Our target was a LexA family protein from Gammaproteobacteria, with this sequence: MKVTPLCILHSSFKSTNEVLSVLSRRLACGFPSPADDYAESIPSLNELLIKHPSATILAKAQGDSMIERGILDGSLLIIDRSIQPENDSTIVASIAGELTVKILDLKKQMLRPANPKHQPIPLPQDIDVICEGVVTYCISPQKNFAFTC

Our starting design was a 70-residue minibinder: QEELSLEFRILLWNANEFFRRAGLGHSDSRMSSIIRRWRRARTEEEREAVLAEAAAFQAEYQELKRRVYQ

A model of the two together, with the target as the first chain:
Amino acid sequence: MKVTPLCILHSSFKSTNEVLSVLSRRLACGFPSPADDYAESIPSLNELLIKHPSATILAKAQGDSMIERGILDGSLLIIDRSIQPENDSTIVASIAGELTVKILDLKKQMLRPANPKHQPIPLPQDIDVICEGVVTYCISPQKNFAFTC
Amino acid sequence: QEELSLEFRILLWNANEFFRRAGLGHSDSRMSSIIRRWRRARTEEEREAVLAEAAAFQAEYQELKRRVYQ
């Protein structure tokens, strides 16, 4: 699955609560509610999804090798560079300068897909592999709602 | 043994790339030296020395990463 970086967040990145408040009101009651005066402090999507802003990369995924991990073609990936990858982590890896998203299999020393139609990528001793970060969240577009780059 | 675990290789490569991106490029020679010495090590003493150097290199990486990403 190909990965296209979209941006690198910085420590000065600010979340906005206005977008999340609107969505939360609609989800909680089905319609906008006059109870806005009593709305609780609801975290923005940035606060929910981005735990370490200075370490976060947003990227777009292309292909279908990770469908069983819920990563569909055109999905937005939230990638945290501060997290140490573990066995079975979903990671963005760089191999020969090409970015891919796969499951890290430390036990079998490979990158494996989350799709039986795709083959694993073995990582023998002479292959340089860089983990660019751990995928923490994926936002997959629904029918007719593609992310615009 | 003579083969490095994937976990160990990822830590070395990530540390080297992190230092390289931070403008501390002398780390390329240090990582290359660690890998070369590991492949050539034949005694337990030689292996322990390489692991100690690798641990020091990785500790420097983890500390700098913590300061950059805090």
């Amino acid at each position: 699955m190909k990965v296209t970086p979209l941006c690198i967040l910085h420590s000065s990145f600010k979340s906005t609560n206005e977008v999340l408040s609107v969505l939360s009101r609609r989800l909680a009651c089905g319609f906008p509610s006059p109870a806005d005066d009593y709305a609780e402090s609801i975290p923005s999507l940035n606060e929910l999804l981005i735990k370490h802003p200075s370490a976060t990369i947003l990227a777009k995924a292309q292909g279908d090798s990770m469908i069983e991990r819920g990563i569909l073609d055109g999905s937005l990936l939230i990638i945290d560079r501060s997290i140490q990858p573990e066995n079975d982590s979903t990671i963005v890896a760089s191999i020969a300068g090409e970015l891919t998203v796969k499951i890290l299999d430390l036990k079998k020393q490979m990158l494996r897909p989350a799709n039986p139609k795709h083959q694993p990528i073995p990582l023998p001793q002479d292959i340089d592999v860089i983990c660019e970060g751990v995928v923490t969240y994926c936002i997959s577009p629904q029918k007719n709602f593609a992310f615009t780059c | 043994q003579e083969e490095l675990s994937l976990e160990f290789r990822i830590l070395l490569w990530n540390a080297n790339e992190f230092f390289r991106r931070a403008g501390l490029g002398h780390s390329d020679s240090r990582m290359s030296s660690i890998i070369r010495r590991w492949r050539r090590a034949r005694t337990e003493e030689e292996r322990e020395a390489v692991l100690a150097e690798a641990a020091a290199f990785q500790a420097e990486y983890q500390e700098l990463k913590r300061r950059v990403y805090q």

Let's begin with the site. The binder's first helix lay along the target stretch from L123 to E132, which offered backbone groups for hydrogen bonding, hydrophobic side chains, and the acids D128 and E132. The same helix covered the target's L104 and L106, while the third helix reached a more polar patch around S54, A55, R81, S82 and Q84.

All the structures and outcomes I'll describe were computed, not measured. A script made each mutant from the best design so far, which I'll call the template, and each was judged against that template.

## Mutant 1: R9H

Binding with R9H was predicted to worsen sharply. R9, in the binder's first helix, had hydrogen-bonded to the backbone of target L123, P124 and I127 while resting against Q125. The histidine mutant could not be placed reliably. Presumably a short ring could not stand in for arginine's long reach and spread of hydrogen-bond donors.

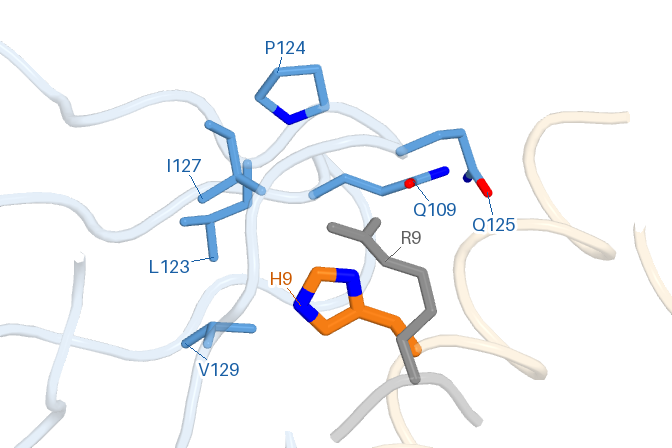
R9H laid onto the template's pose near target L123, P124 and I127, with the old side chain in gray, the new in orange and target residues in blue. The close-ups each come from a single predicted structure, whose polar contacts are dashed; a bond that most other predictions lack is treated as absent in the text.

## Mutant 2: Y69W

The Y69W variant's predicted affinity for the target decreased. Near the end of the binder's third helix, Y69 had nestled against target S54, A55, R81 and S82, its backbone hydrogen-bonding to S54. With tryptophan the binding arrangement was uncertain, so I can only suggest that the larger ring suited this polar patch poorly.

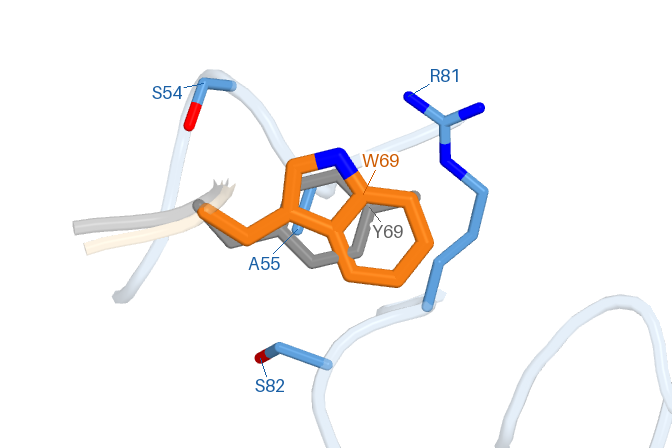
Y69W beside target S54, A55, R81 and S82.

## Mutant 3: R9T

Put simply, R9T made the modelled binder stick far less tightly. No dependable complex emerged once the arginine was gone. Threonine can donate a hydrogen bond, but it was probably much too short to reach the target backbone at L123, P124 and I127.

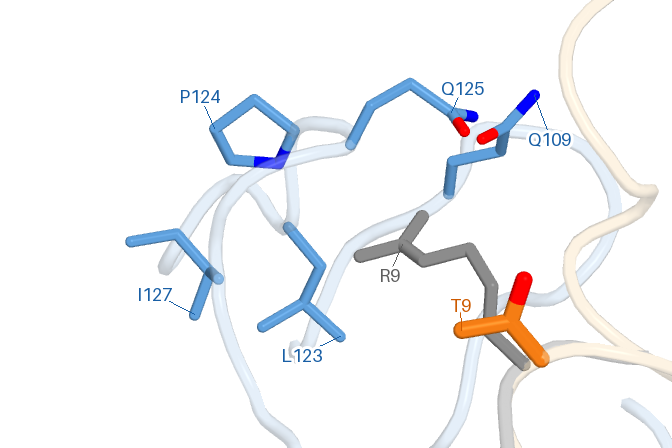
R9T overlaid on the template's pose, near target L123, P124, Q125 and I127.

## Mutant 4: E3P+W13H

Predicted binding with E3P+W13H improved. In the binder's opening loop, proline leaned on target Q125 as glutamate had. In the first helix, W13 had simply rested against target D128, whereas histidine kept that contact and added a hydrogen bond. A polar ring facing an acid offered a plausible explanation, although the two changes were not separated. This mutant became the template.

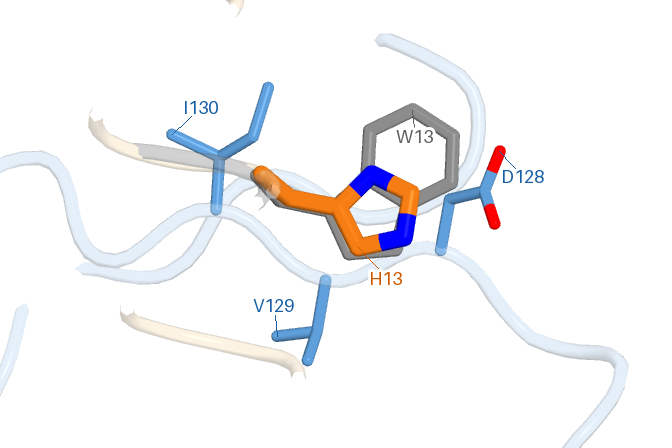
W13H beside target D128, V129 and I130.

## Mutant 5: R9T+H13F

The R9T+H13F variant's computed affinity fell steeply, and its position on the target was unresolved. The binder gave up both the arginine that held the target backbone and the histidine that bonded to target D128, since phenylalanine's ring has no comparable donor. R9T alone had already been very damaging, so we learned little about H13F.

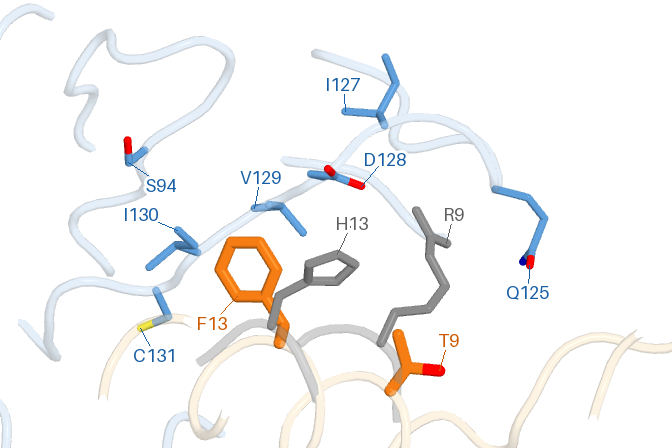
R9T+H13F superimposed on the template's pose, near target Q125, I127, D128 and V129.

## Mutant 6: L4M

In short, L4M left the binder sticking about as before in the prediction. This loop residue hydrogen-bonded to target Q125 through its own backbone, and methionine did the same, which probably explains why the side chain mattered little. The template kept leucine.

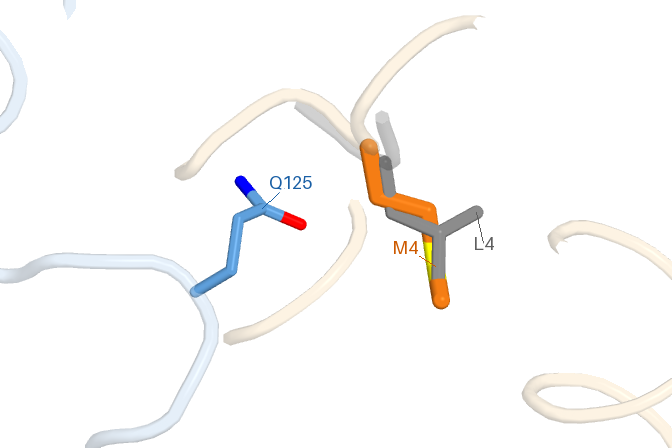
L4M next to target Q125.

## Mutant 7: P3M+K65Y

Binding with P3M+K65Y was predicted to worsen. Methionine preserved proline's contact with target Q125. In the third helix, K65 had only grazed target R81, S82 and Q84, while tyrosine lay against R81 and S82 and hydrogen-bonded to their backbone.

Elsewhere, binder L6 and E7 gained hydrogen bonds to target Q109, and L6 traded target L106 for M110. Binder I10 lost touch with target L104, and binder Y69 lost its bond to S54. These mixed shifts gave no clear explanation, and the new local contacts did not add up to a better design.

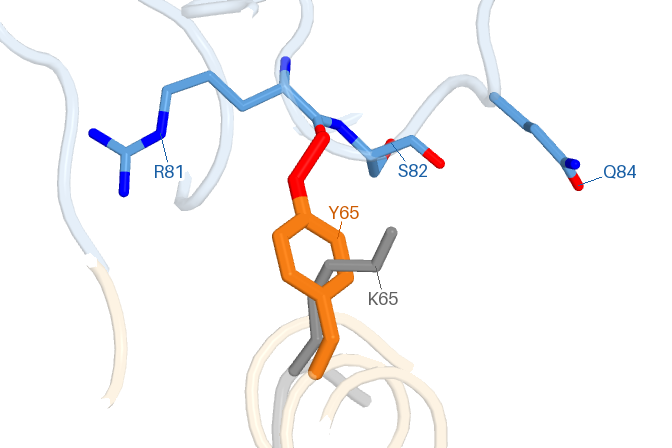
K65Y beside target R81, S82 and Q84.

## Mutant 8: E7L+R9L

The E7L+R9L variant's expected affinity decreased greatly, with no trustworthy complex to inspect. Binder E7, in the first helix, had rested on target L106, a reasonable neighbour for leucine. At position 9, however, a leucine side chain could make none of arginine's hydrogen bonds. The earlier R9 mutants suggested that this loss was enough, leaving E7L's effect unknown.

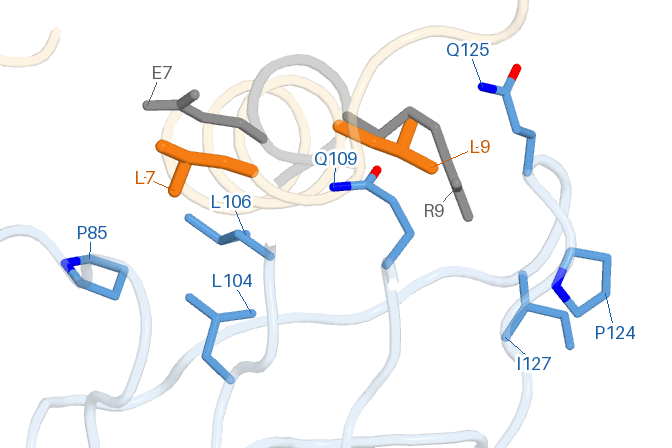
E7L+R9L among target L104, L106, P124, Q125 and I127.

## Mutant 9: I10V

Quite simply, I10V was predicted to loosen the binder's hold drastically. I10, in the first helix, had sat against the hydrophobic target residues L104 and V129. Valine is only one carbon smaller, yet the binder no longer settled convincingly. My inference is that this spot needed a close match in size and shape.

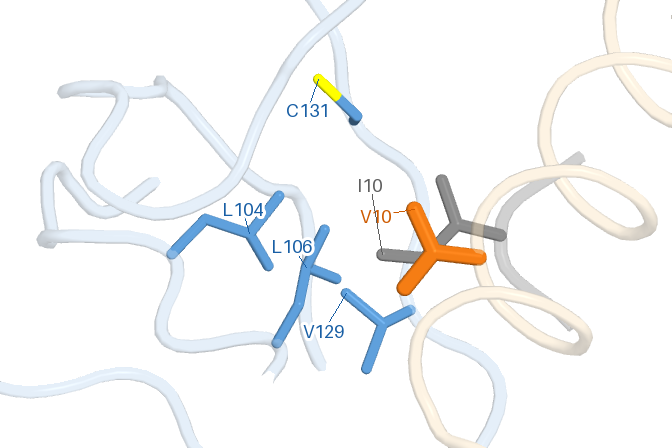
I10V near target L104, L106, V129 and C131.

## Mutant 10: L6I+Y69W

Modelled binding with L6I+Y69W became far worse, and the complex was poorly defined. Binder L6, in the first helix, had fitted against target L106, Q109 and L123, where isoleucine's branch nearer the backbone may have been awkward. Y69W, already unfavorable alone, removed a tyrosine that in this template also hydrogen-bonded to target R81. Both changes may have contributed.

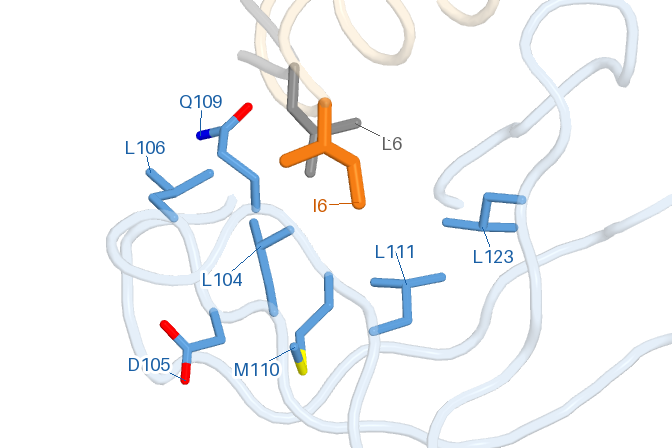
L6I among target L104, L106, Q109, M110 and L123.

## Mutant 11: N14Q+R21F

The N14Q+R21F variant's predicted affinity dropped a long way. Along the binder's first helix, N14 had hydrogen-bonded to the backbone of target C131, and R21 had formed a salt bridge with target E132. Glutamine may have been too long for the former, and phenylalanine lacked the charge for the latter. With paired changes and no reliable placement, I couldn't divide the blame.

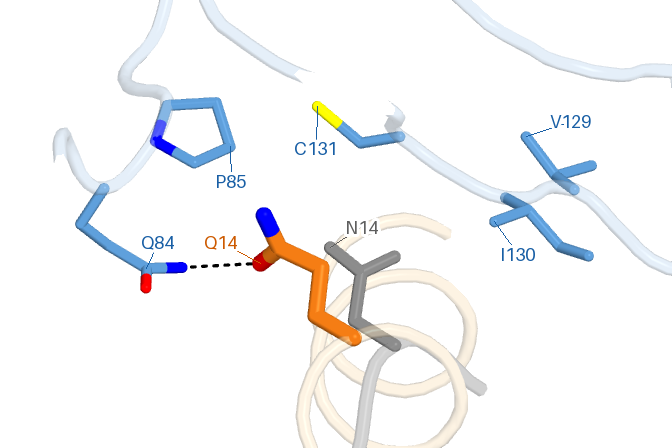
N14Q beside target V129, I130 and C131.

## Mutant 12: I10M+R21G

Put simply, I10M+R21G made the binder stick much less tightly in the model. Methionine still touched target L104 and V129, but glycine abandoned the salt bridge to target E132 and may also have destabilized the helix. Binder L6 gained contacts with target L104, Q109 and M110, while binder Y69 lost its hydrogen bond to S54. The missing salt bridge was a plausible cause, though neither change was tested alone.

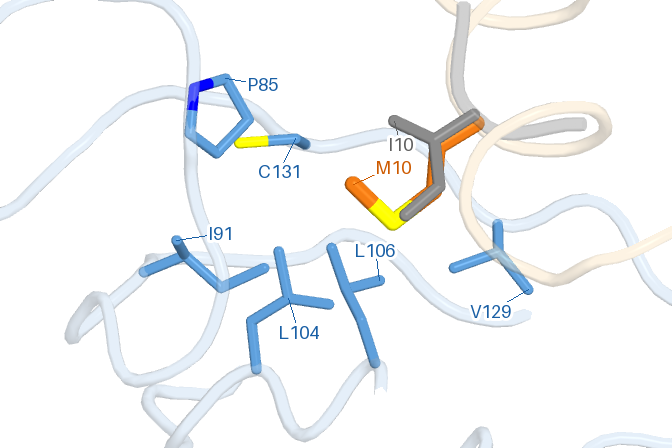
I10M among target L104, L106, V129 and C131.

## Mutant 13: M31K

Binding with M31K was predicted to improve. M31, in the binder's second helix, had made no consistent contact with the target. Lysine formed a salt bridge with target D128, so the gain probably came from giving that acid a positive partner.

Meanwhile, binder L6 picked up target L104 and M110 and bonded through its backbone to Q109, and binder I10 let go of L104. This mutant, which also carried E3P+W13H, became the template.

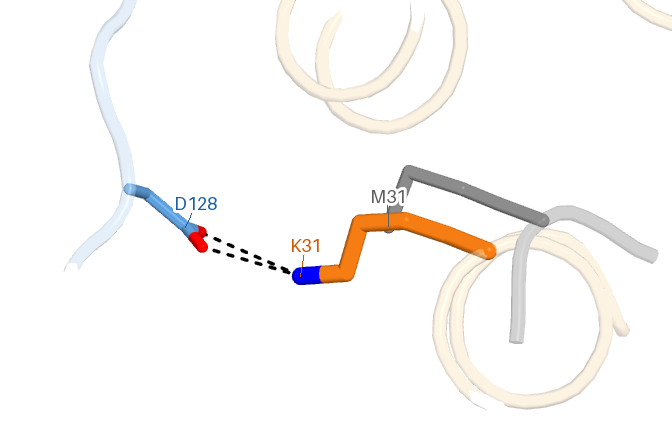
M31K next to target D128.

## Mutant 14: E17L+Y69I

The E17L+Y69I variant's computed affinity decreased sharply. In the first helix, leucine lay against target I130 as glutamate had. Isoleucine at 69 kept the backbone bond to target S54 and contact with A55 and R81, but lost tyrosine's hydrogen bond to R81 and its contact with S82. Binder R21 also parted from target E132, and binder K65 from S82. Weakening in either region could have explained the result.

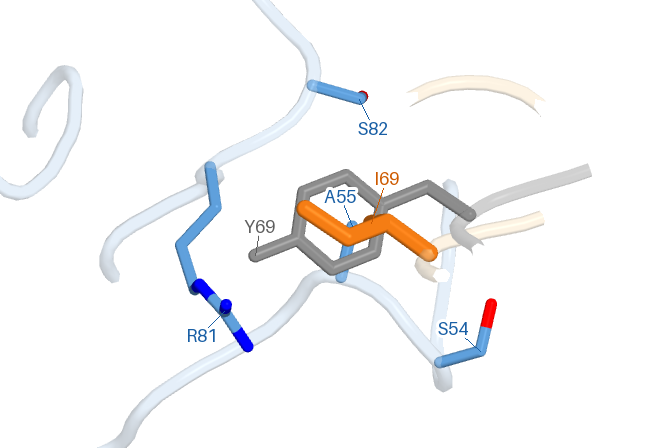
Y69I beside target S54, A55, R81 and S82.

## Mutant 15: R9H+Y69N

In plain terms, R9H+Y69N left the binder with a far weaker predicted grip, and no credible bound arrangement. Histidine again displaced the arginine that held the target backbone, a change that had been very costly alone. Asparagine probably covered target A55, R81 and S82 less well than tyrosine, but its share remained unknown.

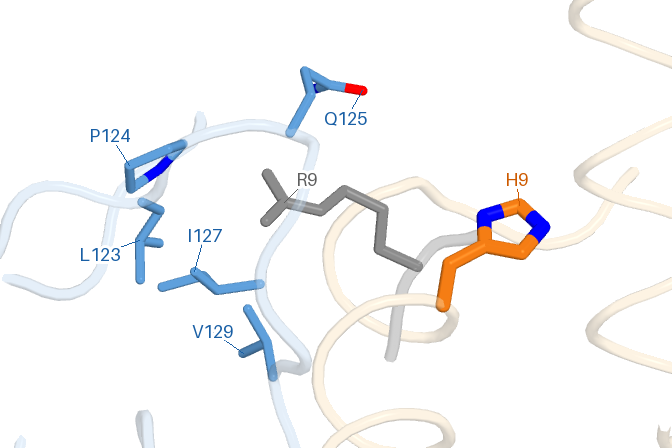
R9H laid onto the template's pose, near target L123, P124, Q125 and I127.

## Mutant 16: L6Q

Predicted binding with L6Q worsened greatly. Binder L6 had been surrounded by target L104, L106, Q109, M110 and L123, a largely hydrophobic group. The mutant's placement was unclear, but burying a polar amide there would likely have meant shedding water without adequate replacement hydrogen bonds.

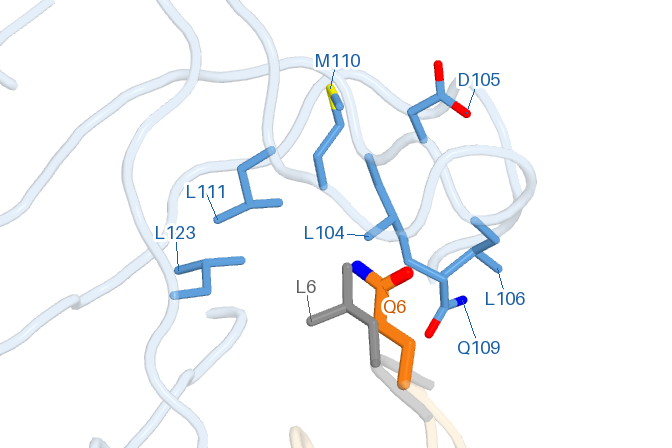
L6Q overlaid on the template's pose, among target L104, L106, Q109, M110 and L123.

## Mutant 17: L4M+N14T

The L4M+N14T variant's predicted affinity increased. Methionine retained the backbone bond to target Q125. Threonine kept asparagine's hydrogen bond to the backbone of target C131, though it no longer pressed against that residue. Binder L6 lost contact with target L123, and binder H13 lost a bond to the backbone of target V129, so the contacts did not explain the gain.

L4M had been neutral on an earlier template, which pointed toward N14T without proving it. Both changes entered the template.

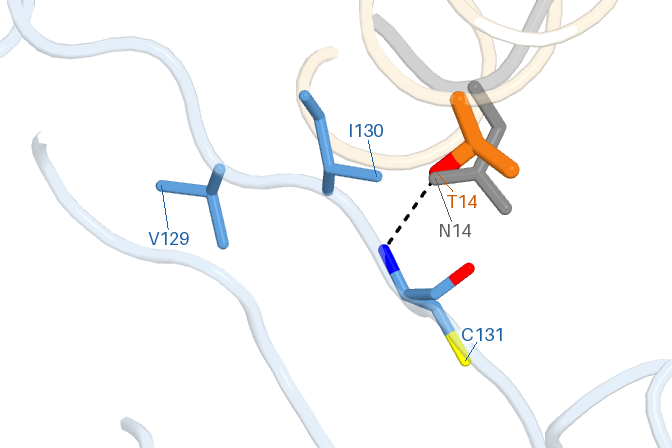
N14T beside target V129, I130 and C131.

## Mutant 18: Q58H

Put simply, with Q58H the binder was expected to stick about as tightly as before. Q58, in the third helix, had no regular partner on the target, and histidine merely brushed target Q84, apparently too lightly to matter. The template stayed as it was.

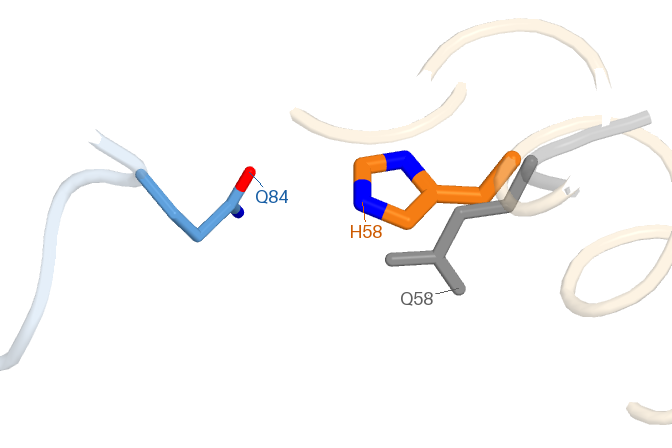
Q58H near target Q84.

## The design and its lessons

The best design overall was mutant 17, carrying E3P+L4M+W13H+N14T+M31K. It had a confidently modelled interface and was predicted to bind far better than the start.

Here is its sequence: QEPMSLEFRILLHTANEFFRRAGLGHSDSRKSSIIRRWRRARTEEEREAVLAEAAAFQAEYQELKRRVYQ

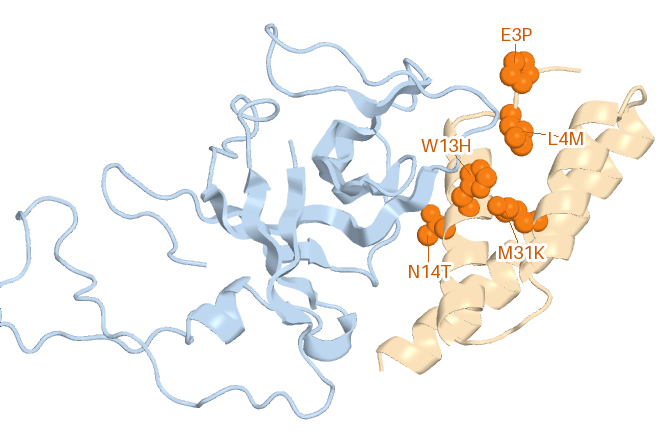
The whole final complex, with the target pale blue, the binder pale orange and the side chains that differ from the start as orange spheres.

So what did this target want? Most clearly, the predictions favored arginine at binder position 9, reaching the backbone of target L123, P124 and I127. Beside it they favored closely fitting hydrophobic side chains: leucine at 6 against target L104, L106 and M110, and isoleucine at 10 against V129.

Around that core, they favored polar partners. The target's acids were met by lysine at binder position 31 and histidine at 13 for D128, and arginine at 21 for E132, while a compact threonine at 14 bonded to the backbone of target C131. Of these, only the lysine was tested on its own. At the patch around target R81 and S82, tyrosine remained the preferred residue at binder position 69. Positions 4 and 58 tolerated the single changes tried.

The predictions argued against replacing the binder's R9, making position 6 polar, shortening I10 or enlarging Y69 to tryptophan. More tentatively, from paired changes, they argued against removing the charge at 21 or the aromatic ring at 69.